Designing an antibody against a YmaF family protein

The surface this antibody covers is a patch of beta strands and neighboring loops on a YmaF family protein from Heliobacterium mobile. The binder is an antibody Fv, with heavy (HC) and light (LC) variable domains. All structures here are computed, and every change in binding reflects a prediction model's opinion of the interface, not a measurement.

Target sequence: MSMLHTHRFSFLTNRAKNHRHRMSGFTTYKADVPGHRHVFFGSTTLSLDHVHFFTNVTGPPVRVRGGEHFHRMRGRTSFILGHSHAYNGRSQLDRDLPTIR

Starting antibody: VH: QVQLVQSGAEVKKPGASVKVSCKASGYTSTFDFISWVRQAPGQGIEWMGWILLYSGQKNYAQKVQGRVTMTTDRSTSTAYMDLRSLRSDDTAVYYCARGRLVEDKGHAYFDAMDVWGQGTTVTVSS VL: DVVMTQSPLSLPVTLGQPASISCRSSQSLVNSNGNNLLNWFQQRPGQSPRRLIYKASNRDSGVPDRFSGSGSGTDFTLKISRVEAEDVGFYYCMQSLTMHFTFGGGTKVEIK

This is the structural model for those sequences.
Amino acid sequence: MSMLHTHRFSFLTNRAKNHRHRMSGFTTYKADVPGHRHVFFGSTTLSLDHVHFFTNVTGPPVRVRGGEHFHRMRGRTSFILGHSHAYNGRSQLDRDLPTIR
Amino acid sequence: QVQLVQSGAEVKKPGASVKVSCKASGYTSTFDFISWVRQAPGQGIEWMGWILLYSGQKNYAQKVQGRVTMTTDRSTSTAYMDLRSLRSDDTAVYYCARGRLVEDKGHAYFDAMDVWGQGTTVTVSS
Amino acid sequence: DVVMTQSPLSLPVTLGQPASISCRSSQSLVNSNGNNLLNWFQQRPGQSPRRLIYKASNRDSGVPDRFSGSGSGTDFTLKISRVEAEDVGFYYCMQSLTMHFTFGGGTKVEIK
């Protein structure tokens, strides 16, 4: 029986139009099987009187010593006010969050 | 094909609570979510929130935040919407609608409200 | 939240003539892969809503080809090429770009 897990994330986008936004939240739940990926979504923080939206898929698990893992989170935000932001962040480890069955 | 069957009509007094169920039958997956909307007599559609059927991850509309609780029972593929502290302006038909969180070619999006329940009339009157 | 504005609020049409409904969003509905996440729903009198169009221009299965969606960014249109009696009812746009879905105010289509 695989337990389903989630990851917290919080990181900045790249700079575009001379500003950045923070992306944060929790991924969808997935079983820890080889090659699994999560969906993540949300709204960025407000910067220069606007936000961007994001919905994307993580990279595969990146294992660290001790068997825990994180995921790369790479993509672009929604296009708003004539621009979007690239992002290349990572989730936190799968540690210390509730699992479900 | 997924079908959504909702619980029957309810008549309530102000201050009471109502809990509406929405049972999904047919094939469902861990990416299915149930949205709840309502429609007051002669009015448009107001989104109330959605919940992932399997995990229970949820989002509520700001207008109903604090008065609504959405839950699921994944063993029966049933979603519930519990609205508390009822007021007369909560009189409406409440609908559930299925969507899926779609992953396609490394991209994801909300494929929302492609299947609708039959509606549940909730009347709040003194 | 993204605000959705529909026009007109009421649309009387002659049978067999075209109808056009406009929907405008307060922010772009284009996601990271170029999709416009705008949906159109029909609600016939006394019935549950039914989705007609997803991703701005894709018809759902079983939707007649007289219905078409177009537009991008912030401006979207639902067209009925030849209105039939069964098309009477309310039409709603809805954005699904964000996790907080929002509907337009609706457009009543009726036969004059």

Numbering runs sequentially along each chain. At the start, HC W50, L101 and F110 and LC M99 gather around target F41, while LC V2 and T98 meet target F53. Each candidate is built on the running best and compared with it.

Problem: What happens with HC S to K at position 55 and HC L to M at position 101?

Solution: The candidate is less likely to bind, by the model. In CDR-H2, K55 still lies against target Y29, and in CDR-H3, M101 still covers target V39 and F41. However, HC Q57 loses its hydrogen bond to the target T27 backbone. The longer, more flexible side chains may disturb the fit without reaching anything new.

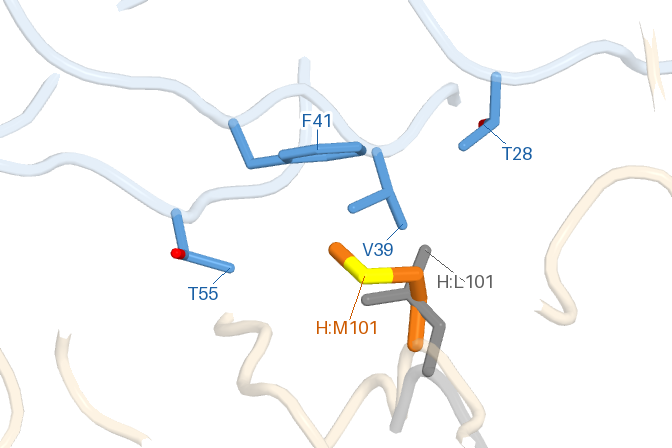
HC L to M at position 101 beside target V39 and F41, with the old side chain gray, the new one orange and target residues blue. Only one of the repeated predictions is pictured each time, with dashes for its possible hydrogen bonds; the discussion ignores those that don't recur across predictions.

Problem: How about HC Y to D at position 109 with LC M to Y at position 99?

Solution: By the model, binding becomes less likely. HC Y109 only grazes target T55, and aspartate makes no steady contact. In CDR-L3, Y99 keeps target G42, reaches F53 and hydrogen bonds to S43, but gives up F41. Either that trade or the missing HC ring could be responsible.

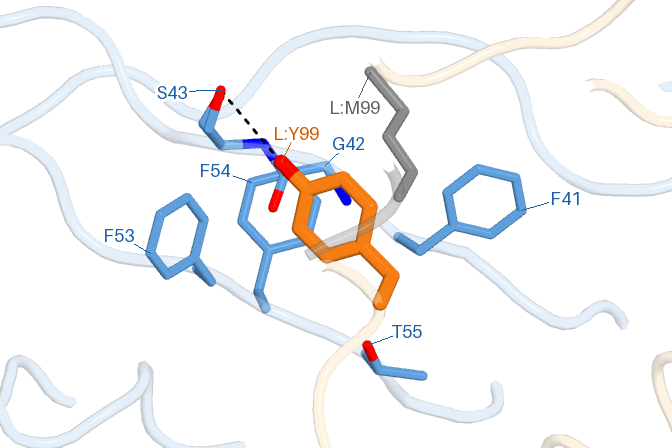
LC M to Y at position 99, near target F41, G42, S43 and F53.

Problem: What comes of HC L to M at position 101 with HC Y to L at position 109?

Solution: This pair is far less likely to bind, by the model, which cannot place the antibody with confidence. There are no reliable new contacts to read. Both replacements of Y109 accompany setbacks, so its ring may support CDR-H3, though neither is tested alone.

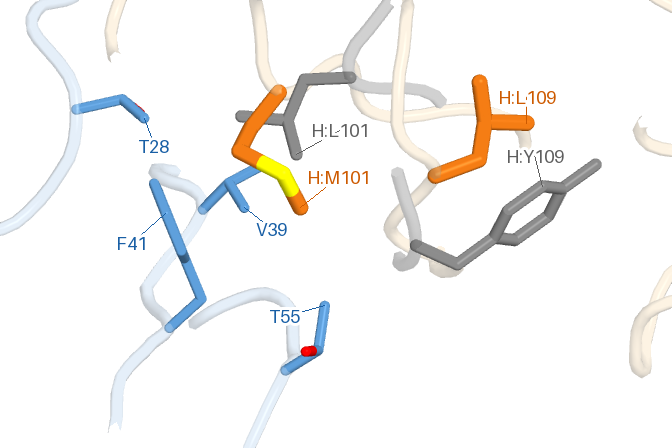
HC L to M at position 101 and Y to L at position 109, with target V39, F41 and T55.

Problem: What about HC E to G at position 103 and HC A to Y at position 108?

Solution: The model finds binding far less likely and settles on no dependable arrangement. In the running best, E103 meets target V57, and little A108 sits against target V39, T55 and N56. Tyrosine may not fit there, and glycine may loosen the loop.

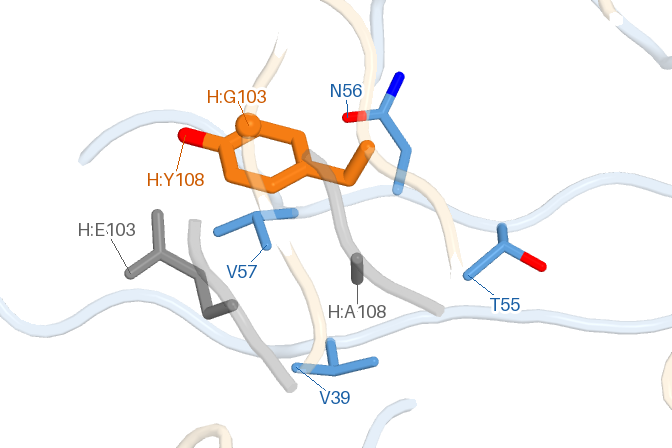
HC E to G at position 103 and A to Y at position 108, with target V39, T55, N56 and V57.

Problem: How does the antibody fare with HC L to I at position 101 and LC M to P at position 99?

Solution: It is more likely to bind, by the model, and becomes the running best. I101 retains target V39 and F41, while P99 keeps G42 and exchanges F41 for F53. HC F110 gains target T55 and LC H100 gains F53, while HC E103 moves from V57 to V39. Both new residues are nonpolar and conformationally restricted, which may steady their loops. Both carry forward.

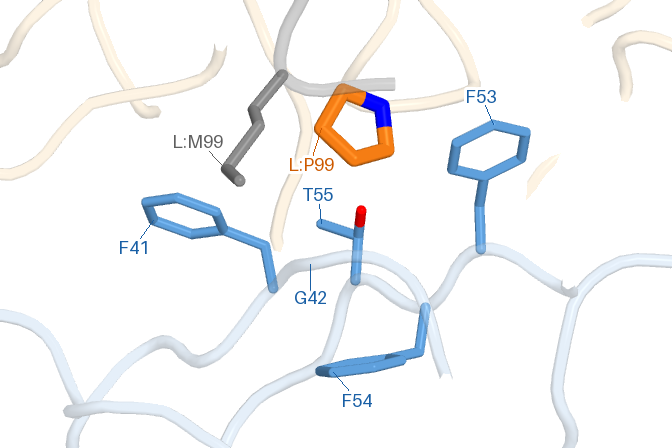
LC M to P at position 99, beside target F41, G42 and F53.

Problem: What follows from HC T to I at position 28 and HC Y to D at position 54?

Solution: The chance of binding falls, by the model. Position 28, in CDR-H1, has no steady target contact either way. Y54 brushes target I100 and R101, whereas D54 brushes only I100. Such faint contacts do little to explain the result.

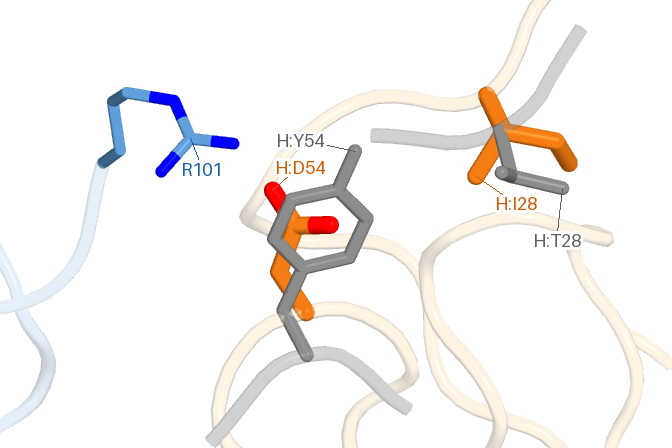
HC T to I at position 28 and Y to D at position 54, with target R101.

Problem: What if we combine HC T to W at position 30, I to T at position 101 and G to L at position 106 with LC P to D at position 99?

Solution: By the model, this candidate is far less likely to bind. HC W30 and L106 only skim the target. HC T101 and LC D99 keep their predecessors' neighbors, and D99 adds a hydrogen bond to the target S43 backbone. The antibody shifts, parting HC S55, Q57 and F110 from target Y29, T27 and T55, respectively. Polar groups beside the target's phenylalanines are one plausible cost.

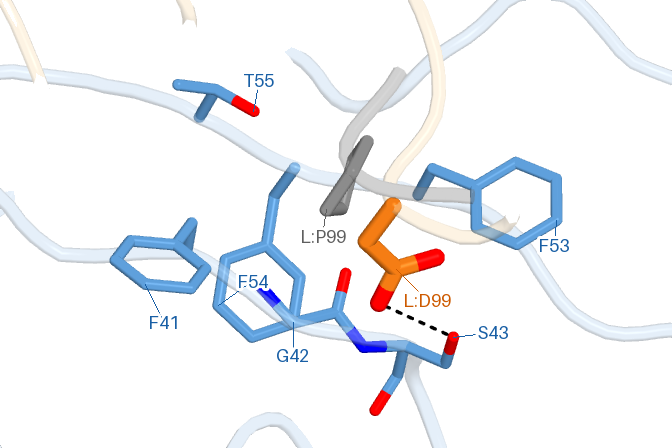
LC P to D at position 99, near target G42, S43 and F53.

Problem: What do HC T to D at position 30 and HC S to D at position 55 do?

Solution: The candidate is about as likely to bind, by the model, so neither replacement is kept. Where T30 grazes target L4, D30 forms a salt bridge with target K30. D55 stays against target Y29 and adds a hydrogen bond to its backbone. But the antibody moves: HC E103 loses its own salt bridge to K30, and HC I101 leaves F41. Gains and losses may cancel.

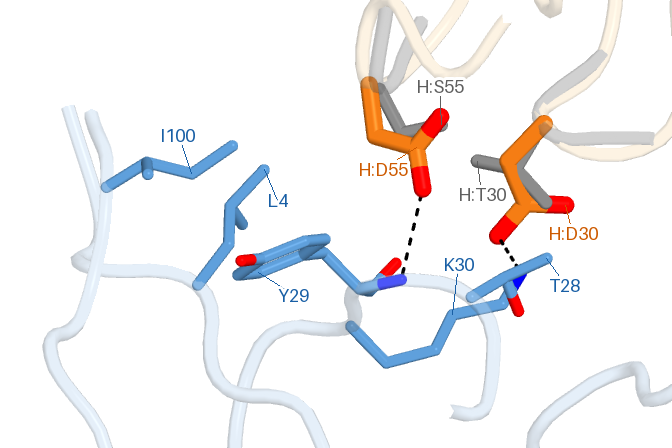
HC T to D at position 30 and S to D at position 55, near target Y29 and K30, with the old binder laid onto the new pose.

Problem: How about HC Q to K at position 57, N to W at position 59 and H to M at position 107, plus LC Q to L at position 27?

Solution: Binding is far less likely, by the model. HC W59 gains a firmer contact with target F41, LC L27 meets I80, and HC M107 remains peripheral. Yet the glutamines' hydrogen bonds disappear, from HC 57 to the target F26 and T27 backbone and from LC 27 to the F79 backbone. LC P99 also loses G42, and LC H100 loses F53. The added nonpolar contact apparently cannot compensate.

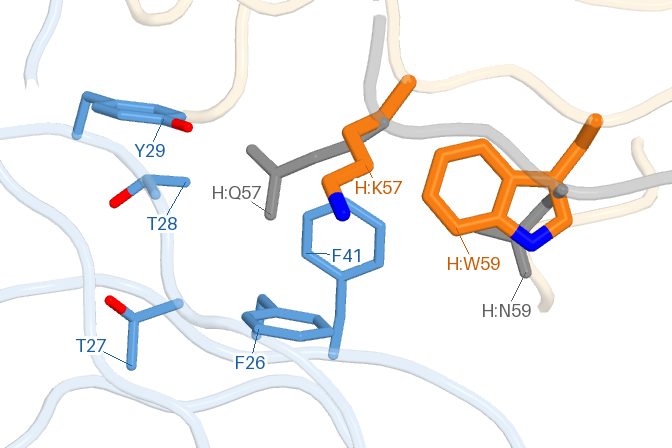
HC Q to K at position 57 and N to W at position 59, with target F26, T27 and F41.

Problem: What results from HC T to M at position 30 and HC Q to V at position 57?

Solution: The model rates the pair far less likely to bind and offers no trustworthy placement. T30 has little target contact to lose, while valine cannot reproduce Q57's side-chain hydrogen bonds to the target backbone. That makes position 57 a suspect, though methionine may contribute.

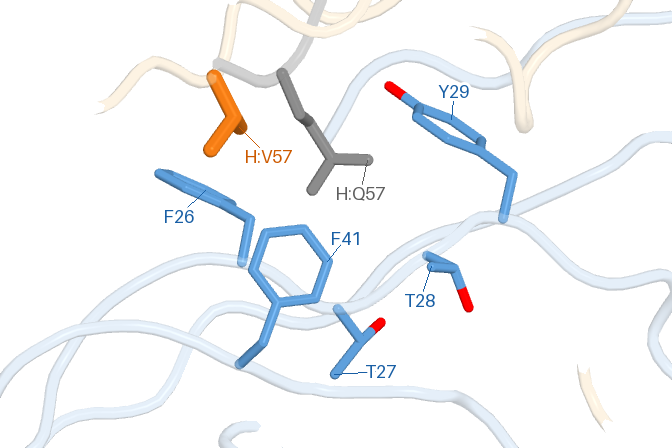
HC Q to V at position 57, near target F26, T27 and Y29.

Problem: What happens with HC T to D at position 30 and H to N at position 107, plus LC V to L at position 30 and T to S at position 98?

Solution: This candidate is more likely to bind, by the model, and all its replacements enter the running best. HC D30 again pairs with target K30 as the antibody shifts, and HC I101 again leaves F41. Where HC H107 brushes target V57, N107 hydrogen bonds to N56 and the R76 backbone. In CDR-L1, LC V30 has no steady contact, but L30 lies against target F79 and makes a backbone hydrogen bond with it. LC S98 keeps F53. The new attachments may work together, and none can be credited alone.

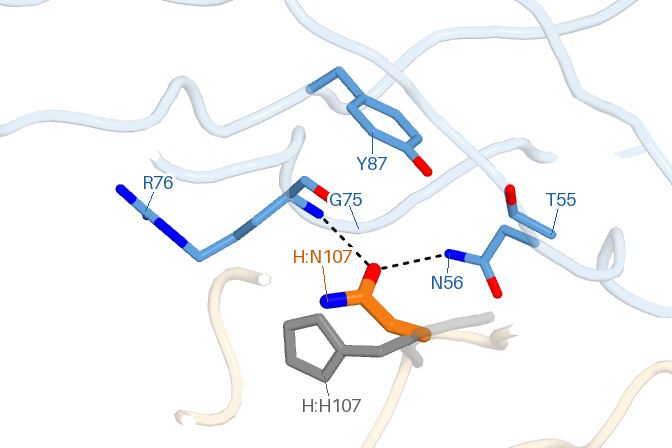
HC H to N at position 107, near target N56 and R76, with the old binder laid onto the new pose.

Problem: And HC L to F at position 52 with HC Q to T at position 57?

Solution: By the model, the likelihood of binding rises, making this the running best. F52 keeps target T28 and extends its ring to V39. T57 gives up glutamine's hydrogen bonds to the target T27 and Y29 backbone, but rests against T28 and F41. HC S55 now bonds to the Y29 backbone, and framework HC R74 reaches target L4. Q57's bonds are therefore dispensable in this setting, perhaps because the pair fills the nonpolar patch better.

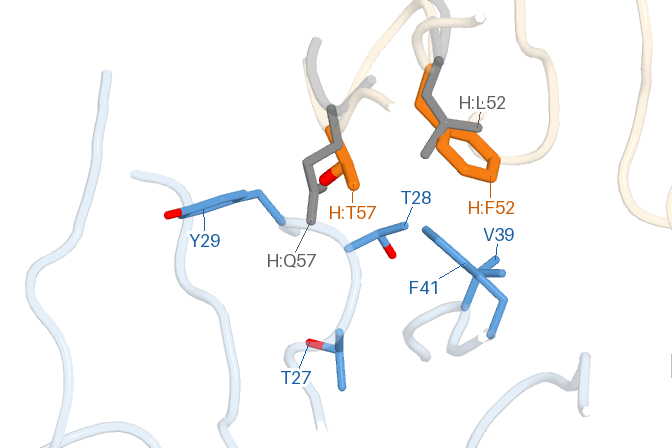
HC L to F at position 52 and Q to T at position 57, with target T28, V39 and F41.

Problem: What about HC F to L at position 31 and LC S to Y at position 32?

Solution: The model sees binding as roughly equally likely, and the running best stays. F31 covers target V39 and V57, while L31 merely grazes V39. Y32 meets target R76, as serine does. HC S55's hydrogen bond and HC R74's contact with L4 disappear, so the contacts do not readily explain the tie.

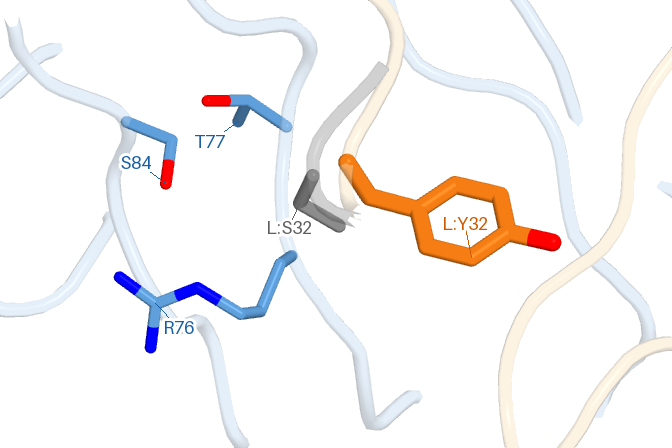
LC S to Y at position 32, beside target R76.

Problem: What comes of HC F to Q at position 52 and LC S to L at position 98?

Solution: The antibody is far less likely to bind, by the model. Q52 leaves target T28 and V39 for F41, and L98 leaves F53 for S78. The binder shifts, breaking HC D30's salt bridge with target K30. Glutamine may suit the nonpolar patch poorly, and leucine may crowd a spot that accommodates serine or threonine.

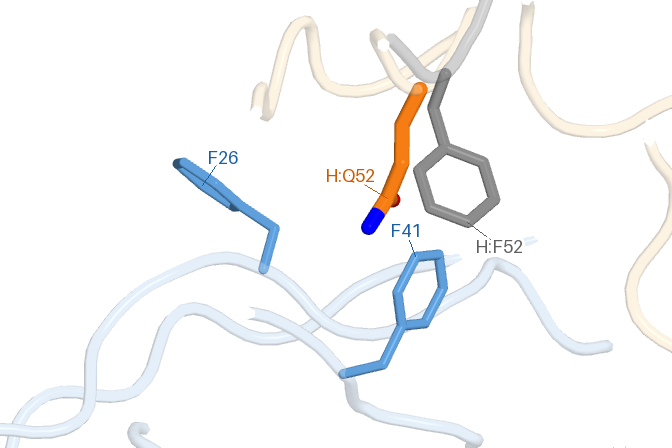
HC F to Q at position 52, near target F26 and F41, with the old binder laid onto the new pose.

Problem: How do HC S to T at position 55 and HC F to V at position 110 fare?

Solution: By the model, they leave the antibody far less likely to bind. T55 of the HC still touches target Y29 but loses the hydrogen bond to its backbone. F110 spans target F41 and T55, whereas V110 only brushes the latter. Losing that aromatic cover is a plausible cause, though the replacements are not separated.

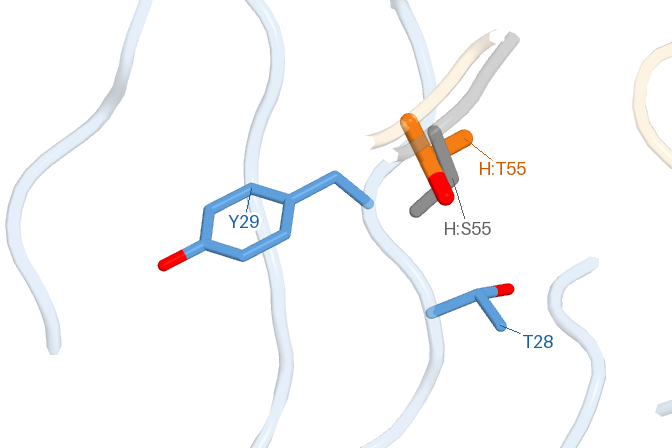
HC S to T at position 55, beside target T28 and Y29.

The best design overall carries HC D30, F52, T57, I101 and N107 with LC L30, S98 and P99. By the model, it is far more likely to bind than the start, and its predicted interface is confident.

Final antibody: VH: QVQLVQSGAEVKKPGASVKVSCKASGYTSDFDFISWVRQAPGQGIEWMGWIFLYSGTKNYAQKVQGRVTMTTDRSTSTAYMDLRSLRSDDTAVYYCARGRIVEDKGNAYFDAMDVWGQGTTVTVSS VL: DVVMTQSPLSLPVTLGQPASISCRSSQSLLNSNGNNLLNWFQQRPGQSPRRLIYKASNRDSGVPDRFSGSGSGTDFTLKISRVEAEDVGFYYCMQSLSPHFTFGGGTKVEIK

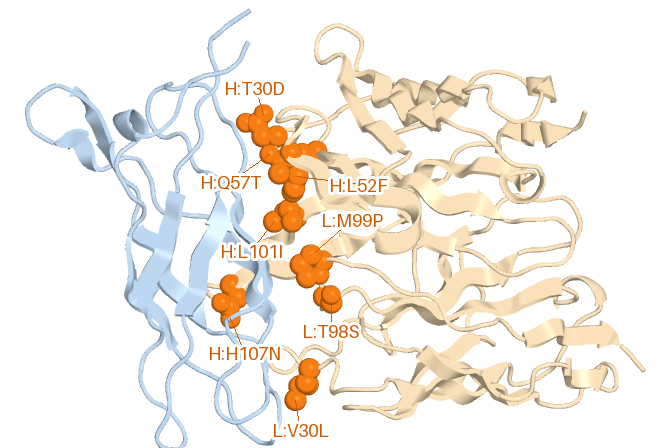
The final complex, with the target pale blue, the binder pale orange and side chains that differ from the start as orange spheres.

What does this target want? The predictions favor nonpolar cover over target V39 and F41, from aromatic HC F31, W50, F52 and F110 and compact HC T57, HC I101 and LC P99. Beside target F53 they favor a small residue at LC 98, and against F79 a leucine at LC 30. Around that core they favor well-placed polar groups: acids at HC 30 and 103 for target K30 and R37, asparagine at HC 107 for N56 and the R76 backbone, and serine at HC 55 for the Y29 backbone.

The predictions lean against bulk at HC 108 or LC 98, polar replacements at HC 52, HC 101 or LC 99, methionine at HC 101, and removing the rings at HC 109 and 110. Since every candidate combines replacements, these preferences remain inferences about each position.